Antibody Fv design against a Microcoleus pentapeptide repeat protein

A lone phenylalanine, set among loops rich in arginine, aspartate, asparagine and serine, was the most distinctive residue of the site. The target was a pentapeptide repeat-containing protein from an unclassified Microcoleus, possibly a single domain of it, and the binder was an antibody Fv. Every structure and every verdict on binding here came from computation, not from experiment.

Target sequence: MSTLTLASTDLSGSVLIGARISNSNFRKANLTNTNLDGADLRFSDLRDANLSNANLRNANMDGASLDRASMAGTTMSDGRKNQ

Starting Fv: VH: DVQLQESGPSLVKPSQTLSLTCSVTGDSISIKVWSWIRKFPGNRLEYMGYVTSRGYTGYNPSLKSRISITRDTSKNQYYLDLNSVTTEDTATYYCANYSGVYWGQGTLVTVSA VL: DIVLTQSPATLSVTPGNSVSLSCRASQSIDDKLHWYQQKSHESPRLLIKYASTLLSGIPSRFSGSGSGTDFTLSINSVETEDFGMYFCQQRLERVGTFGGGTKLEIK

Predicted complex (target, then binder):
Amino acid sequence: MSTLTLASTDLSGSVLIGARISNSNFRKANLTNTNLDGADLRFSDLRDANLSNANLRNANMDGASLDRASMAGTTMSDGRKNQ
Amino acid sequence: DVQLQESGPSLVKPSQTLSLTCSVTGDSISIKVWSWIRKFPGNRLEYMGYVTSRGYTGYNPSLKSRISITRDTSKNQYYLDLNSVTTEDTATYYCANYSGVYWGQGTLVTVSA
Amino acid sequence: DIVLTQSPATLSVTPGNSVSLSCRASQSIDDKLHWYQQKSHESPRLLIKYASTLLSGIPSRFSGSGSGTDFTLSINSVETEDFGMYFCQQRLERVGTFGGGTKLEIK
């Protein structure tokens, strides 16, 4: 599942717990309300993605690009909820 | 503010191991990706490698048999070891975060008999 | 290996004039190119990420363009503080290689 091309895709509400999605293209993807608990997002491109209200608890975000991503209400990888 | 500072010897003899320390303040090394880069005489830059938040590494293939990047999260430091150096390893060595926004000031290491 | 070729190797300019610096990749790298400035006795400074995104605090006279294999850093109305080395770096791979650099010097 690594190295996926999912730019501009509507994945809202998806359950992606533990997904192996490193090195993947999520530019402008709709990831609102997704459950990404424990997902492997290493070195993925999340620029301009909407992660509002997503759950990234325990996700591996090493090297990920988050420029201009929407993060309102997102649970961060350390469990802290973003305002 | 994140600050990085390189330290270690300025002179290393051929065939020895070059060992450098990067001390990081203003951020925890256990939650981010950290890099080593060097600049040769003649102004050429080489990306040497990185260490991730969980301790995994990626190395420039040209250095893969000689390079090791490690860390000590209790000291908030990460390290470069470069084995079997030659005079061609003379360079200014930088630590930097993975994004390239924060850099240390650089330390010149000369490899000479 | 992805090779980045920067041209020209040296560019002489009178302050106030505009310049363009080229970086060409040996294969497509999408928009995954960063530009750095390095002045004498200083560490590299990231100017532009992802071909065209200017970092906060970098003067607006700097701009970047390109995608795929051909990339350009433009400096409108060069100032004396802009002289130094300019490097591109590909970020397609996790271990991203640098170009050979362009030296921007006073004419």
């Amino acid at each position: 599942m690594s190295t996926l091309t999912l730019a501009s895709t509507d994945l809202s509400g998806s359950v992606l717990i533990g997904a192996r999605i490193s090195n993947s293209n999520f530019r402008k993807a709709n990831l609102t309300n997704t459950n990404l608990d424990g997902a492997d997002l290493r070195f993925s491109d999340l620029r301009d993605a909407n992660l509002s209200n997503a759950n990234l608890r325990n996700a591996n975000m090493d090297g990920a690009s988050l420029d201009r991503a929407s993060m309102a209400g997102t649970t961060m990888s350390d469990g802290r909820k973003n305002q | 503010d994140v600050q990085l500072q390189e330290s270690g010897p300025s002179l290393v003899k051929p065939s020895q191991t070059l060992s450098l320390t990067c001390s990081v303040t203003g951020d925890s090394i256990s939650i981010k990706v950290w890099s080593w880069i060097r600049k040769f005489p003649g102004n050429r830059l080489e990306y040497m490698g990185y260490v991730t938040s969980r301790g995994y590494t990626g190395y420039n293939p040209s250095l893969k048999s000689r390079i090791s990047i490690t860390r000590d999260t209790s000291k908030n430091q990460y390290y470069l070891d470069l084995n079997s150096v030659t005079t061609e390893d003379t360079a200014t060595y930088y630590c930097a975060n993975y994004s390239g926004v924060y850099w240390g000031q650089g330390t010149l290491v000369t490899v000479s008999a | 290996d992805i090779v980045l070729t920067q041209s020209p190797a040296t560019l002489s300019v009178t302050p106030g004039n505009s310049v363009s610096l080229s970086c060409r990749a040996s294969q497509s790298i999408d928009d995954k190119l960063h530009w750095y400035q390095q002045k004498s006795h200083e560490s590299p400074r990231l100017l532009i990420k992802y071909a065209s995104t200017l970092l906060s605090g970098i003067p607006s006279r700097f701009s970047g363009s390109g995608s795929g294999t051909d990339f350009t850093l433009s400096i409108n109305s060069v100032e004396t503080e802009d002289f130094g080395m300019y490097f591109c770096q590909q970020r397609l791979e996790r271990v991203g290689t640098f170009g050979g650099g362009t030296k921007l010097e006073i004419k």

Residues are numbered sequentially along each chain, not by an antibody scheme. Binder residues carry VH or VL, and those without a prefix belong to the target. In the starting model, the phenylalanine, F43, lay against VH Y50, VH Y98 and VL R94. Each variant was compared with the parent sequence, meaning the best design at that point.

The first variant combined VH S53N in CDR-H2 with VL Y50Q in CDR-L2. The serine had hydrogen-bonded to D62, in part through a backbone contact, while the tyrosine had rested on R47 and hydrogen-bonded to S65. The pair was predicted to be strongly deleterious, and no reliable complex emerged. Asparagine may have been too large for the serine's place, and glutamine offered no ring to lie against an arginine, but the two effects could not be separated.

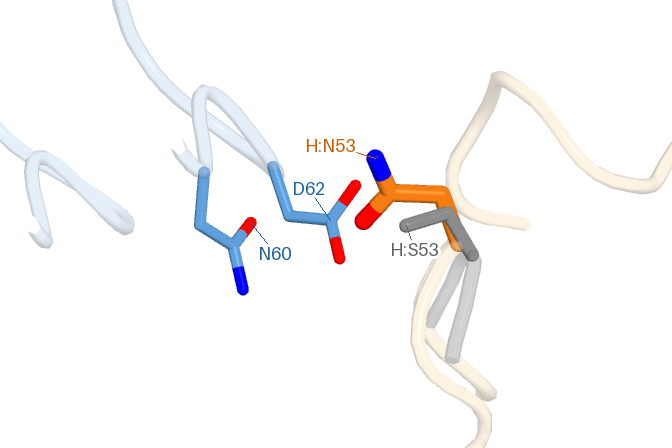
VH S53N laid onto the parent's pose near N60 and D62, with the old side chain in gray, the new one in orange and target residues in blue. Throughout, dashed lines are the polar contacts of just the one model drawn; the text goes by what most predictions agree on, which may be fewer bonds.

VL R94E reversed a charge in CDR-L3, where the arginine had hydrogen-bonded to N23 and leaned on F43 while sitting close to the positive R42. This replacement was predicted to be neutral, and the parent sequence was retained. The glutamate kept the N23 and F43 contacts and removed the like-charge pairing, though it formed no salt bridge with R42. Elsewhere, VH R54 gained a hydrogen bond to the backbone of N58. A long polar side chain of either charge apparently served at VL position 94.

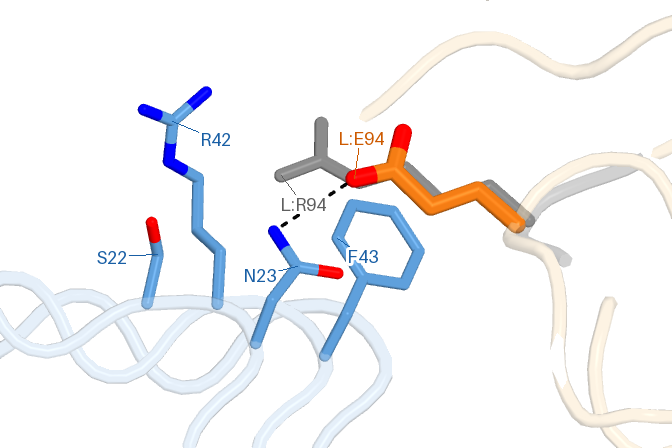
VL R94E with target residues S22, N23, R42 and F43.

In CDR-L1, VL D31N was made together with VL K32R. The aspartate had formed salt bridges with R27 and R47, and the lysine had paired with D45 while lying near the like charge of R47. In silico, the variant underperformed by a wide margin and could not be placed on the target with confidence. Both replacements looked conservative, but asparagine keeps the shape of aspartate without its charge. That loss, or a bulkier cation beside R47, could have been responsible.

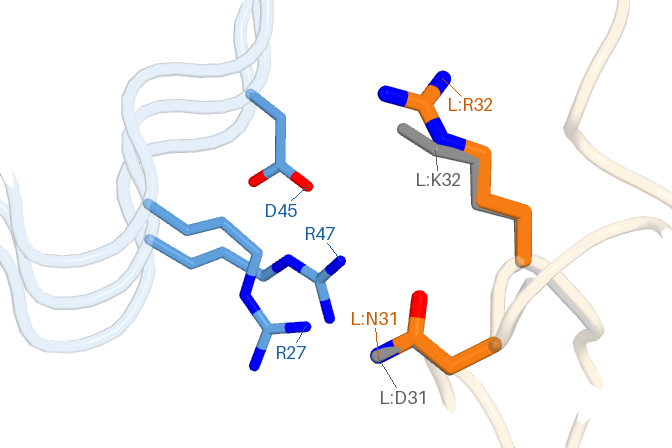
VL D31N and VL K32R overlaid on the parent's pose, with R27, D45 and R47.

VH Y56E replaced a CDR-H2 tyrosine that had made no consistent contact with the target. It outperformed the parent sequence in silico and was carried forward. The glutamate formed a salt bridge with R42, although it also came near the negative D62. Giving the target arginine a counter-charge probably outweighed that repulsion, and the tyrosine had little contact to lose.

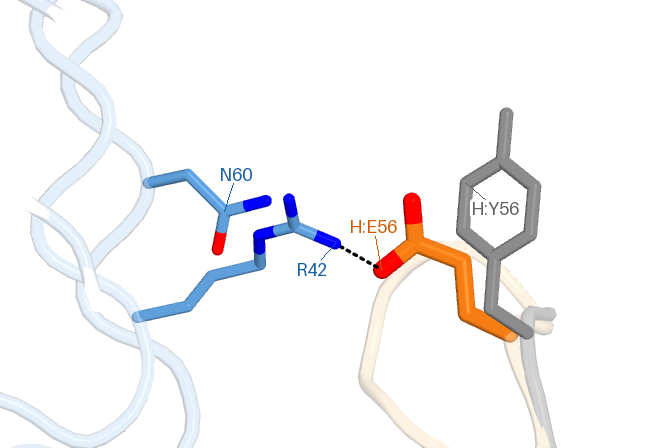
VH Y56E with target residues R42 and N60.

Next came VH V33S, at a CDR-H1 valine that had sat against D62. The replacement was predicted to be highly deleterious, leaving no dependable model of the complex. A hydroxyl might seem a natural partner for an aspartate, but serine is smaller than valine and lacks its branched, nonpolar surface. The valine's bulk likely mattered, either for the fit against D62 or for the shape of the surrounding loops.

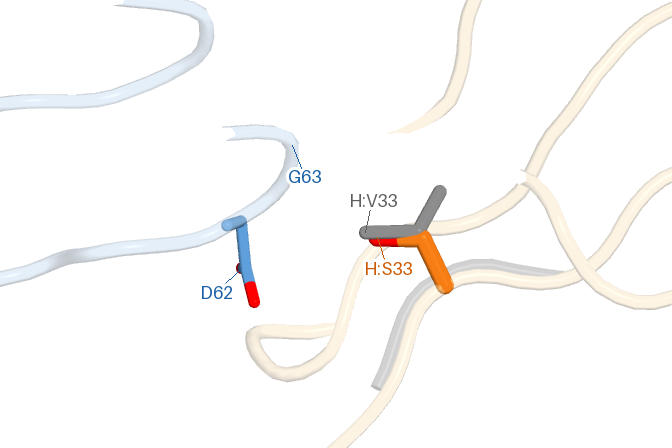
VH V33S superimposed on the parent's pose beside D62 and G63.

Another variant paired VL D31N with VL R94E, changing the aspartate that bridged R27 and R47 and the arginine that touched N23 and F43. It underperformed severely in silico, and its binding mode was unresolved. Since VL R94E alone had been neutral in the earlier parent, suspicion fell mainly on the loss of negative charge at VL position 31.

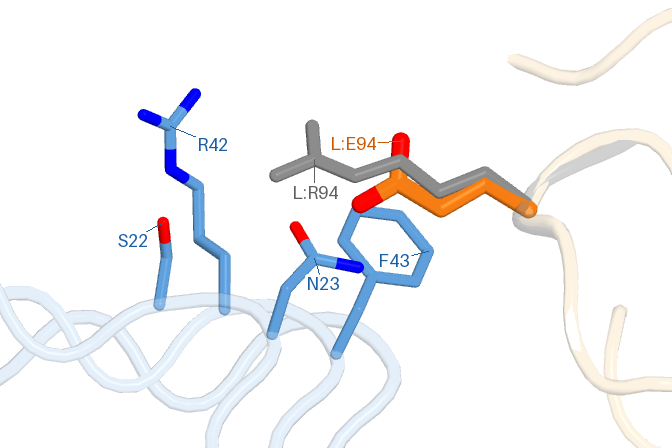
VL R94E placed on the parent's pose, with S22, N23, R42 and F43.

VH S53Y put an aromatic ring in place of the serine that hydrogen-bonded to D62. The predicted effect was strongly deleterious. The tyrosine only grazed D62, the hydrogen bonds were gone, and VH Y98 in CDR-H3 lost its contact with G63. As a single replacement, this showed that the position mattered in its own right. A small side chain probably allowed the close approach to D62, and a large one disturbed the neighboring packing too.

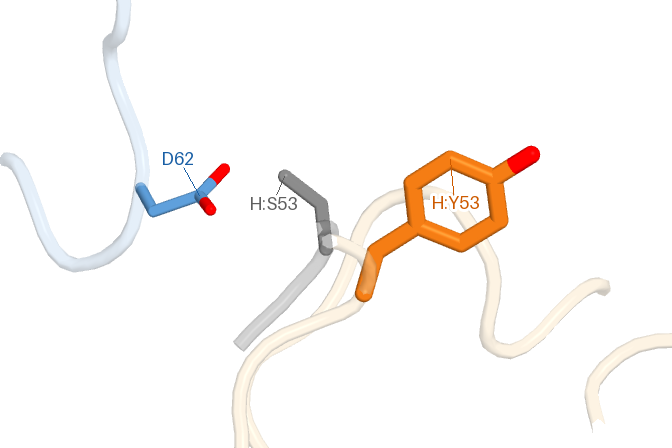
VH S53Y with target residue D62.

VL Y50W and VL T53D were introduced together in CDR-L2. The tyrosine had contacted R47 and S65, whereas the threonine had scarcely reached R68. This combination was predicted to be beneficial, and both replacements joined VH Y56E in the parent sequence. The tryptophan lay across R47 and S65 and hydrogen-bonded to D67, in place of the tyrosine's bond to S65. The aspartate made a salt bridge with R68. A broader ring with its own hydrogen-bond donor and an acid facing an arginine were both plausible gains, and neither could be credited alone.

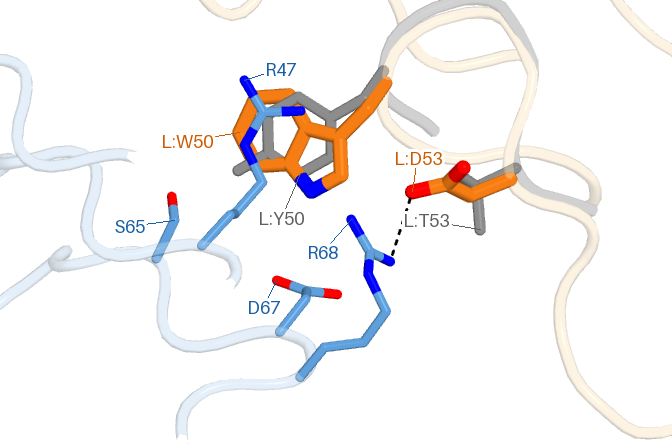
VL Y50W and VL T53D with R47, S65, D67 and R68.

The following variant carried VH S53H and VL D31T, altering the serine at D62 and the aspartate at R27 and R47. It greatly underperformed the parent sequence in silico, with no trustworthy placement on the target. Histidine added bulk where the fit seemed tight, and threonine, although polar, could not balance the arginines' charge. Either might have been enough.

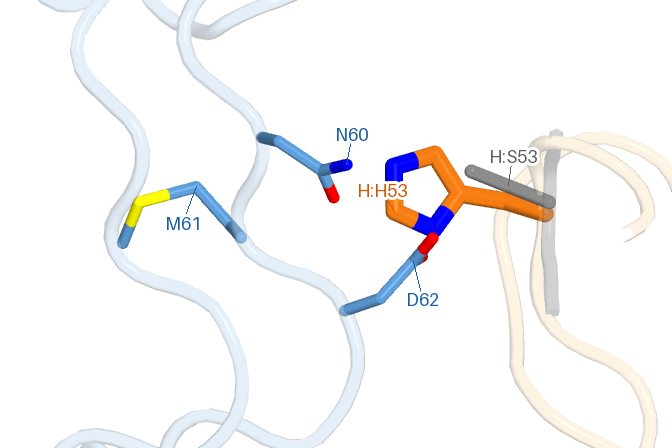
VH S53H overlaid on the parent's pose, with N60, M61 and D62.

VL K49Y changed a framework lysine, just ahead of CDR-L2, that had formed a salt bridge with D67. The replacement was predicted to be severely deleterious. The tyrosine still lay against D67, but the charge pairing was lost. Simple contact was apparently no substitute for a cation here, and a framework residue proved as relevant to the modelled interface as those in the loops.

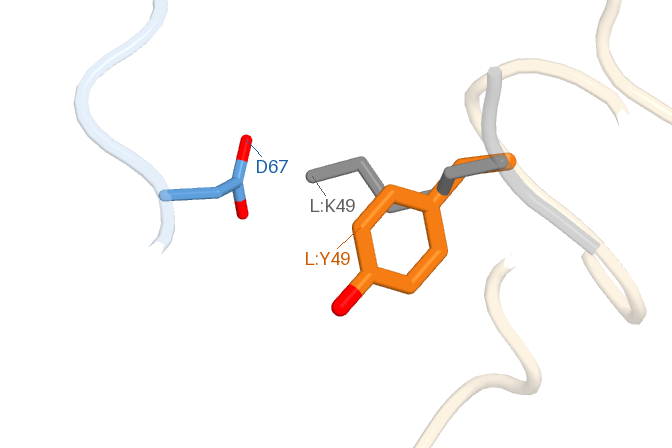
VL K49Y with target residue D67.

Within CDR-H2, VH S53D was combined with VH E56A. The serine had bonded to D62, and the glutamate had paired with R42. This variant underperformed heavily in silico and yielded no credible complex. The new aspartate would have faced another acid in D62, while alanine could make no salt bridge, so both replacements had a likely cost.

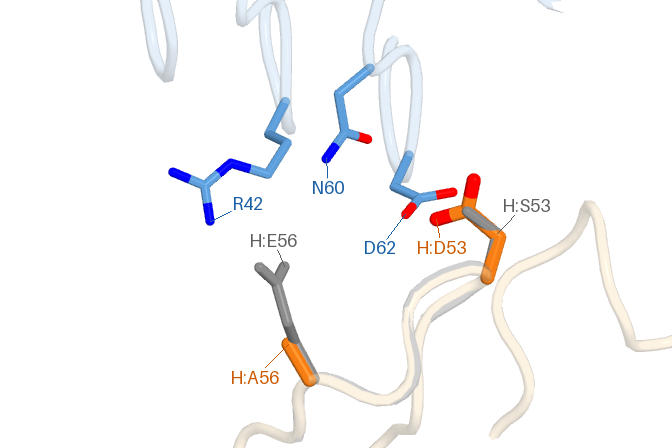
VH S53D and VH E56A laid onto the parent's pose, with R42, N60 and D62.

VL D31M was tested alone, exchanging the acidic partner of R27 and R47 for a flexible, nonpolar side chain. It was predicted to be strongly deleterious, and the Fv found no well-defined position on the target. With no second replacement to share the blame, the result supported the earlier inference that these arginines needed a negative charge opposite them.

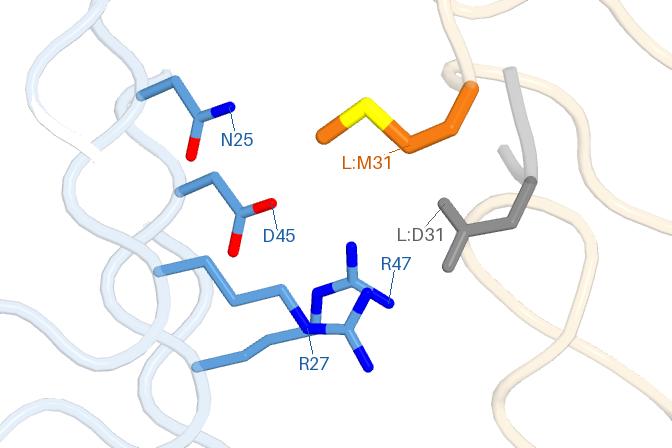
VL D31M superimposed on the parent's pose, with N25, R27, D45 and R47.

VL W50K and VL D53W replaced the tryptophan that contacted R47, S65 and D67 and the aspartate that paired with R68. In silico, the result underperformed by a large margin, and its contacts could not be assigned reliably. Lysine would have brought a positive charge next to R47, and the new tryptophan could not form a salt bridge with R68. Having a large aromatic residue elsewhere in CDR-L2 evidently did not compensate.

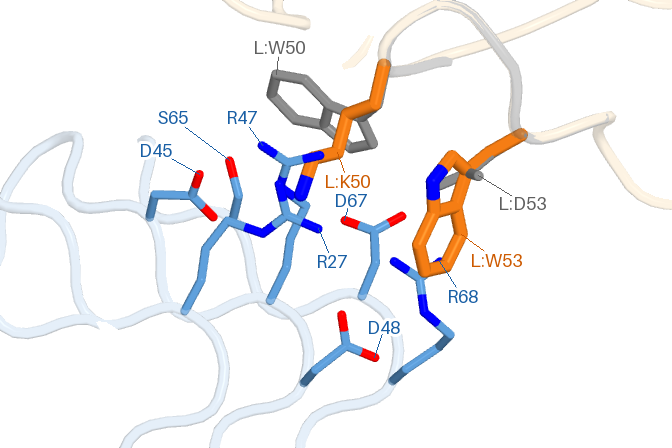
VL W50K and VL D53W on the parent's pose, with R27, D45, R47, D48, S65, D67 and R68.

VH I31M in CDR-H1 was paired with VH T52G in CDR-H2. The isoleucine had only brushed D62, while the threonine had rested against it. Together they were predicted to be beneficial, and both entered the parent sequence. The methionine lightly touched D62 and S77, and the glycine hardly met D62, so their own contacts did not explain the gain. Nearby, however, VH R54 acquired hydrogen bonds to the backbone of N58 and A59. Glycine may have given CDR-H2 the room or flexibility to settle closer, although neither replacement was tested alone.

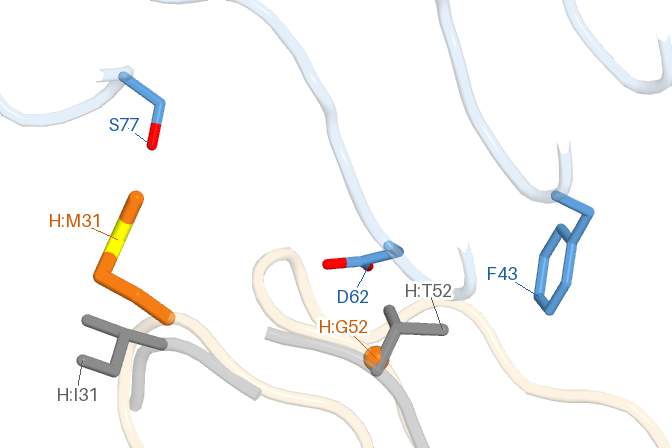
VH T52G and VH I31M with F43, D62 and S77.

VH S53E and VL D31I again changed the serine bonded to D62 and the aspartate bridging R27 and R47. The variant underperformed drastically in silico and adopted a different pose. There the glutamate lay against M76 and formed a salt bridge with R80, while the isoleucine had no lasting contact. Repulsion from D62 and loss of the arginine pairing probably displaced the Fv, and a new salt bridge elsewhere did not make up for them.

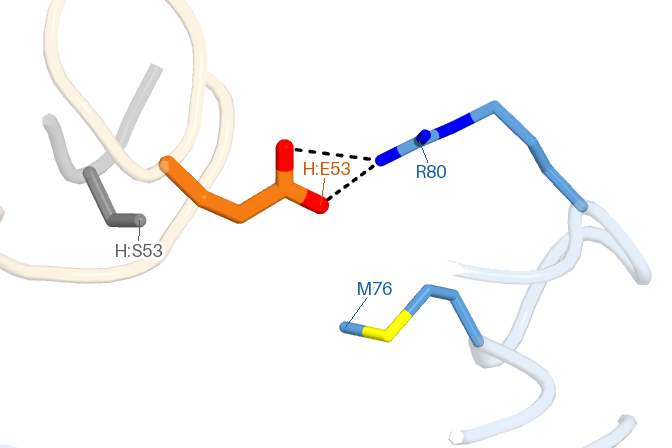
VH S53E with M76 and R80, the parent binder laid onto the variant's pose.

VH G52R was made alongside VL W50F. The glycine had been in marginal contact with D62, and the tryptophan had covered R47 and S65 and bonded to D67. The pair was predicted to be highly deleterious, with no convincing bound structure. Arginine could in principle have paired with D62 but may not have fitted, and phenylalanine offered a smaller ring with no hydrogen-bond donor. Their shares in the loss remained unknown.

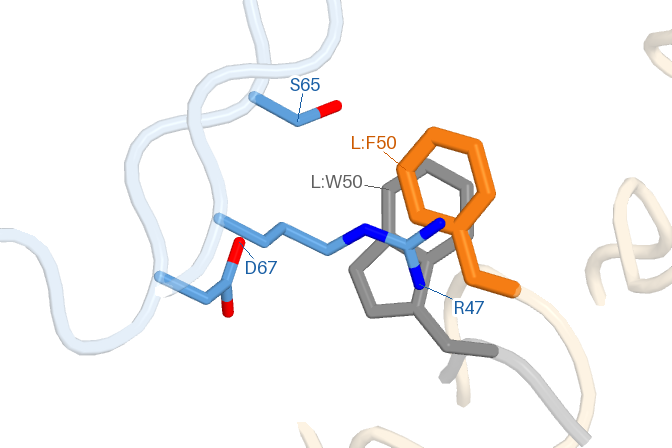
VL W50F with target residues R47, S65 and D67.

The best design overall carried VH I31M, VH T52G, VH Y56E, VL Y50W and VL T53D. It far outperformed the starting Fv in silico, and its interface was predicted with confidence.

Final Fv: VH: DVQLQESGPSLVKPSQTLSLTCSVTGDSISMKVWSWIRKFPGNRLEYMGYVGSRGETGYNPSLKSRISITRDTSKNQYYLDLNSVTTEDTATYYCANYSGVYWGQGTLVTVSA VL: DIVLTQSPATLSVTPGNSVSLSCRASQSIDDKLHWYQQKSHESPRLLIKWASDLLSGIPSRFSGSGSGTDFTLSINSVETEDFGMYFCQQRLERVGTFGGGTKLEIK

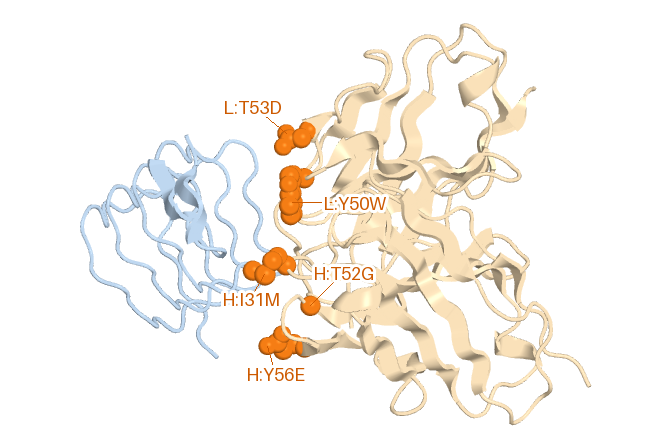
The whole final complex, with the target in pale blue, the binder in pale orange and side chains that differ from the start as orange spheres.

Taken together, the predictions favored a binder that met this target's charges with opposite ones: an aspartate at VL 31 for R27 and R47, a lysine at VL 49 for D67, and an aspartate at VL 53 for R68. The last arrived together with a tryptophan at VL 50, whose broad ring covered R47 and S65 while bonding to D67. Glutamate was also preferred to tyrosine at VH 56, although its salt bridge with R42 was absent from the final model and its closeness to D62 persisted. The starting bridge from VL K32 to D45 was likewise no longer seen.

Around D62, the predictions favored a close fit, with valine at VH 33, a small hydrogen-bonding serine at VH 53, and VH R54 reaching N58, A59 and N60. Glycine at VH 52 and methionine at VH 31 were supported only as a pair. F43 stayed against VH Y50 and VH Y98, neither of which was varied, and against VL position 94, which accepted arginine or glutamate. The changes most clearly disfavored were removing the charge at VL 31 or VL 49, enlarging VH S53, and trading VH V33 for a smaller polar residue. Bulk at VH 52 and smaller substitutes for VL W50 also looked unpromising, but were judged only in combination with other replacements.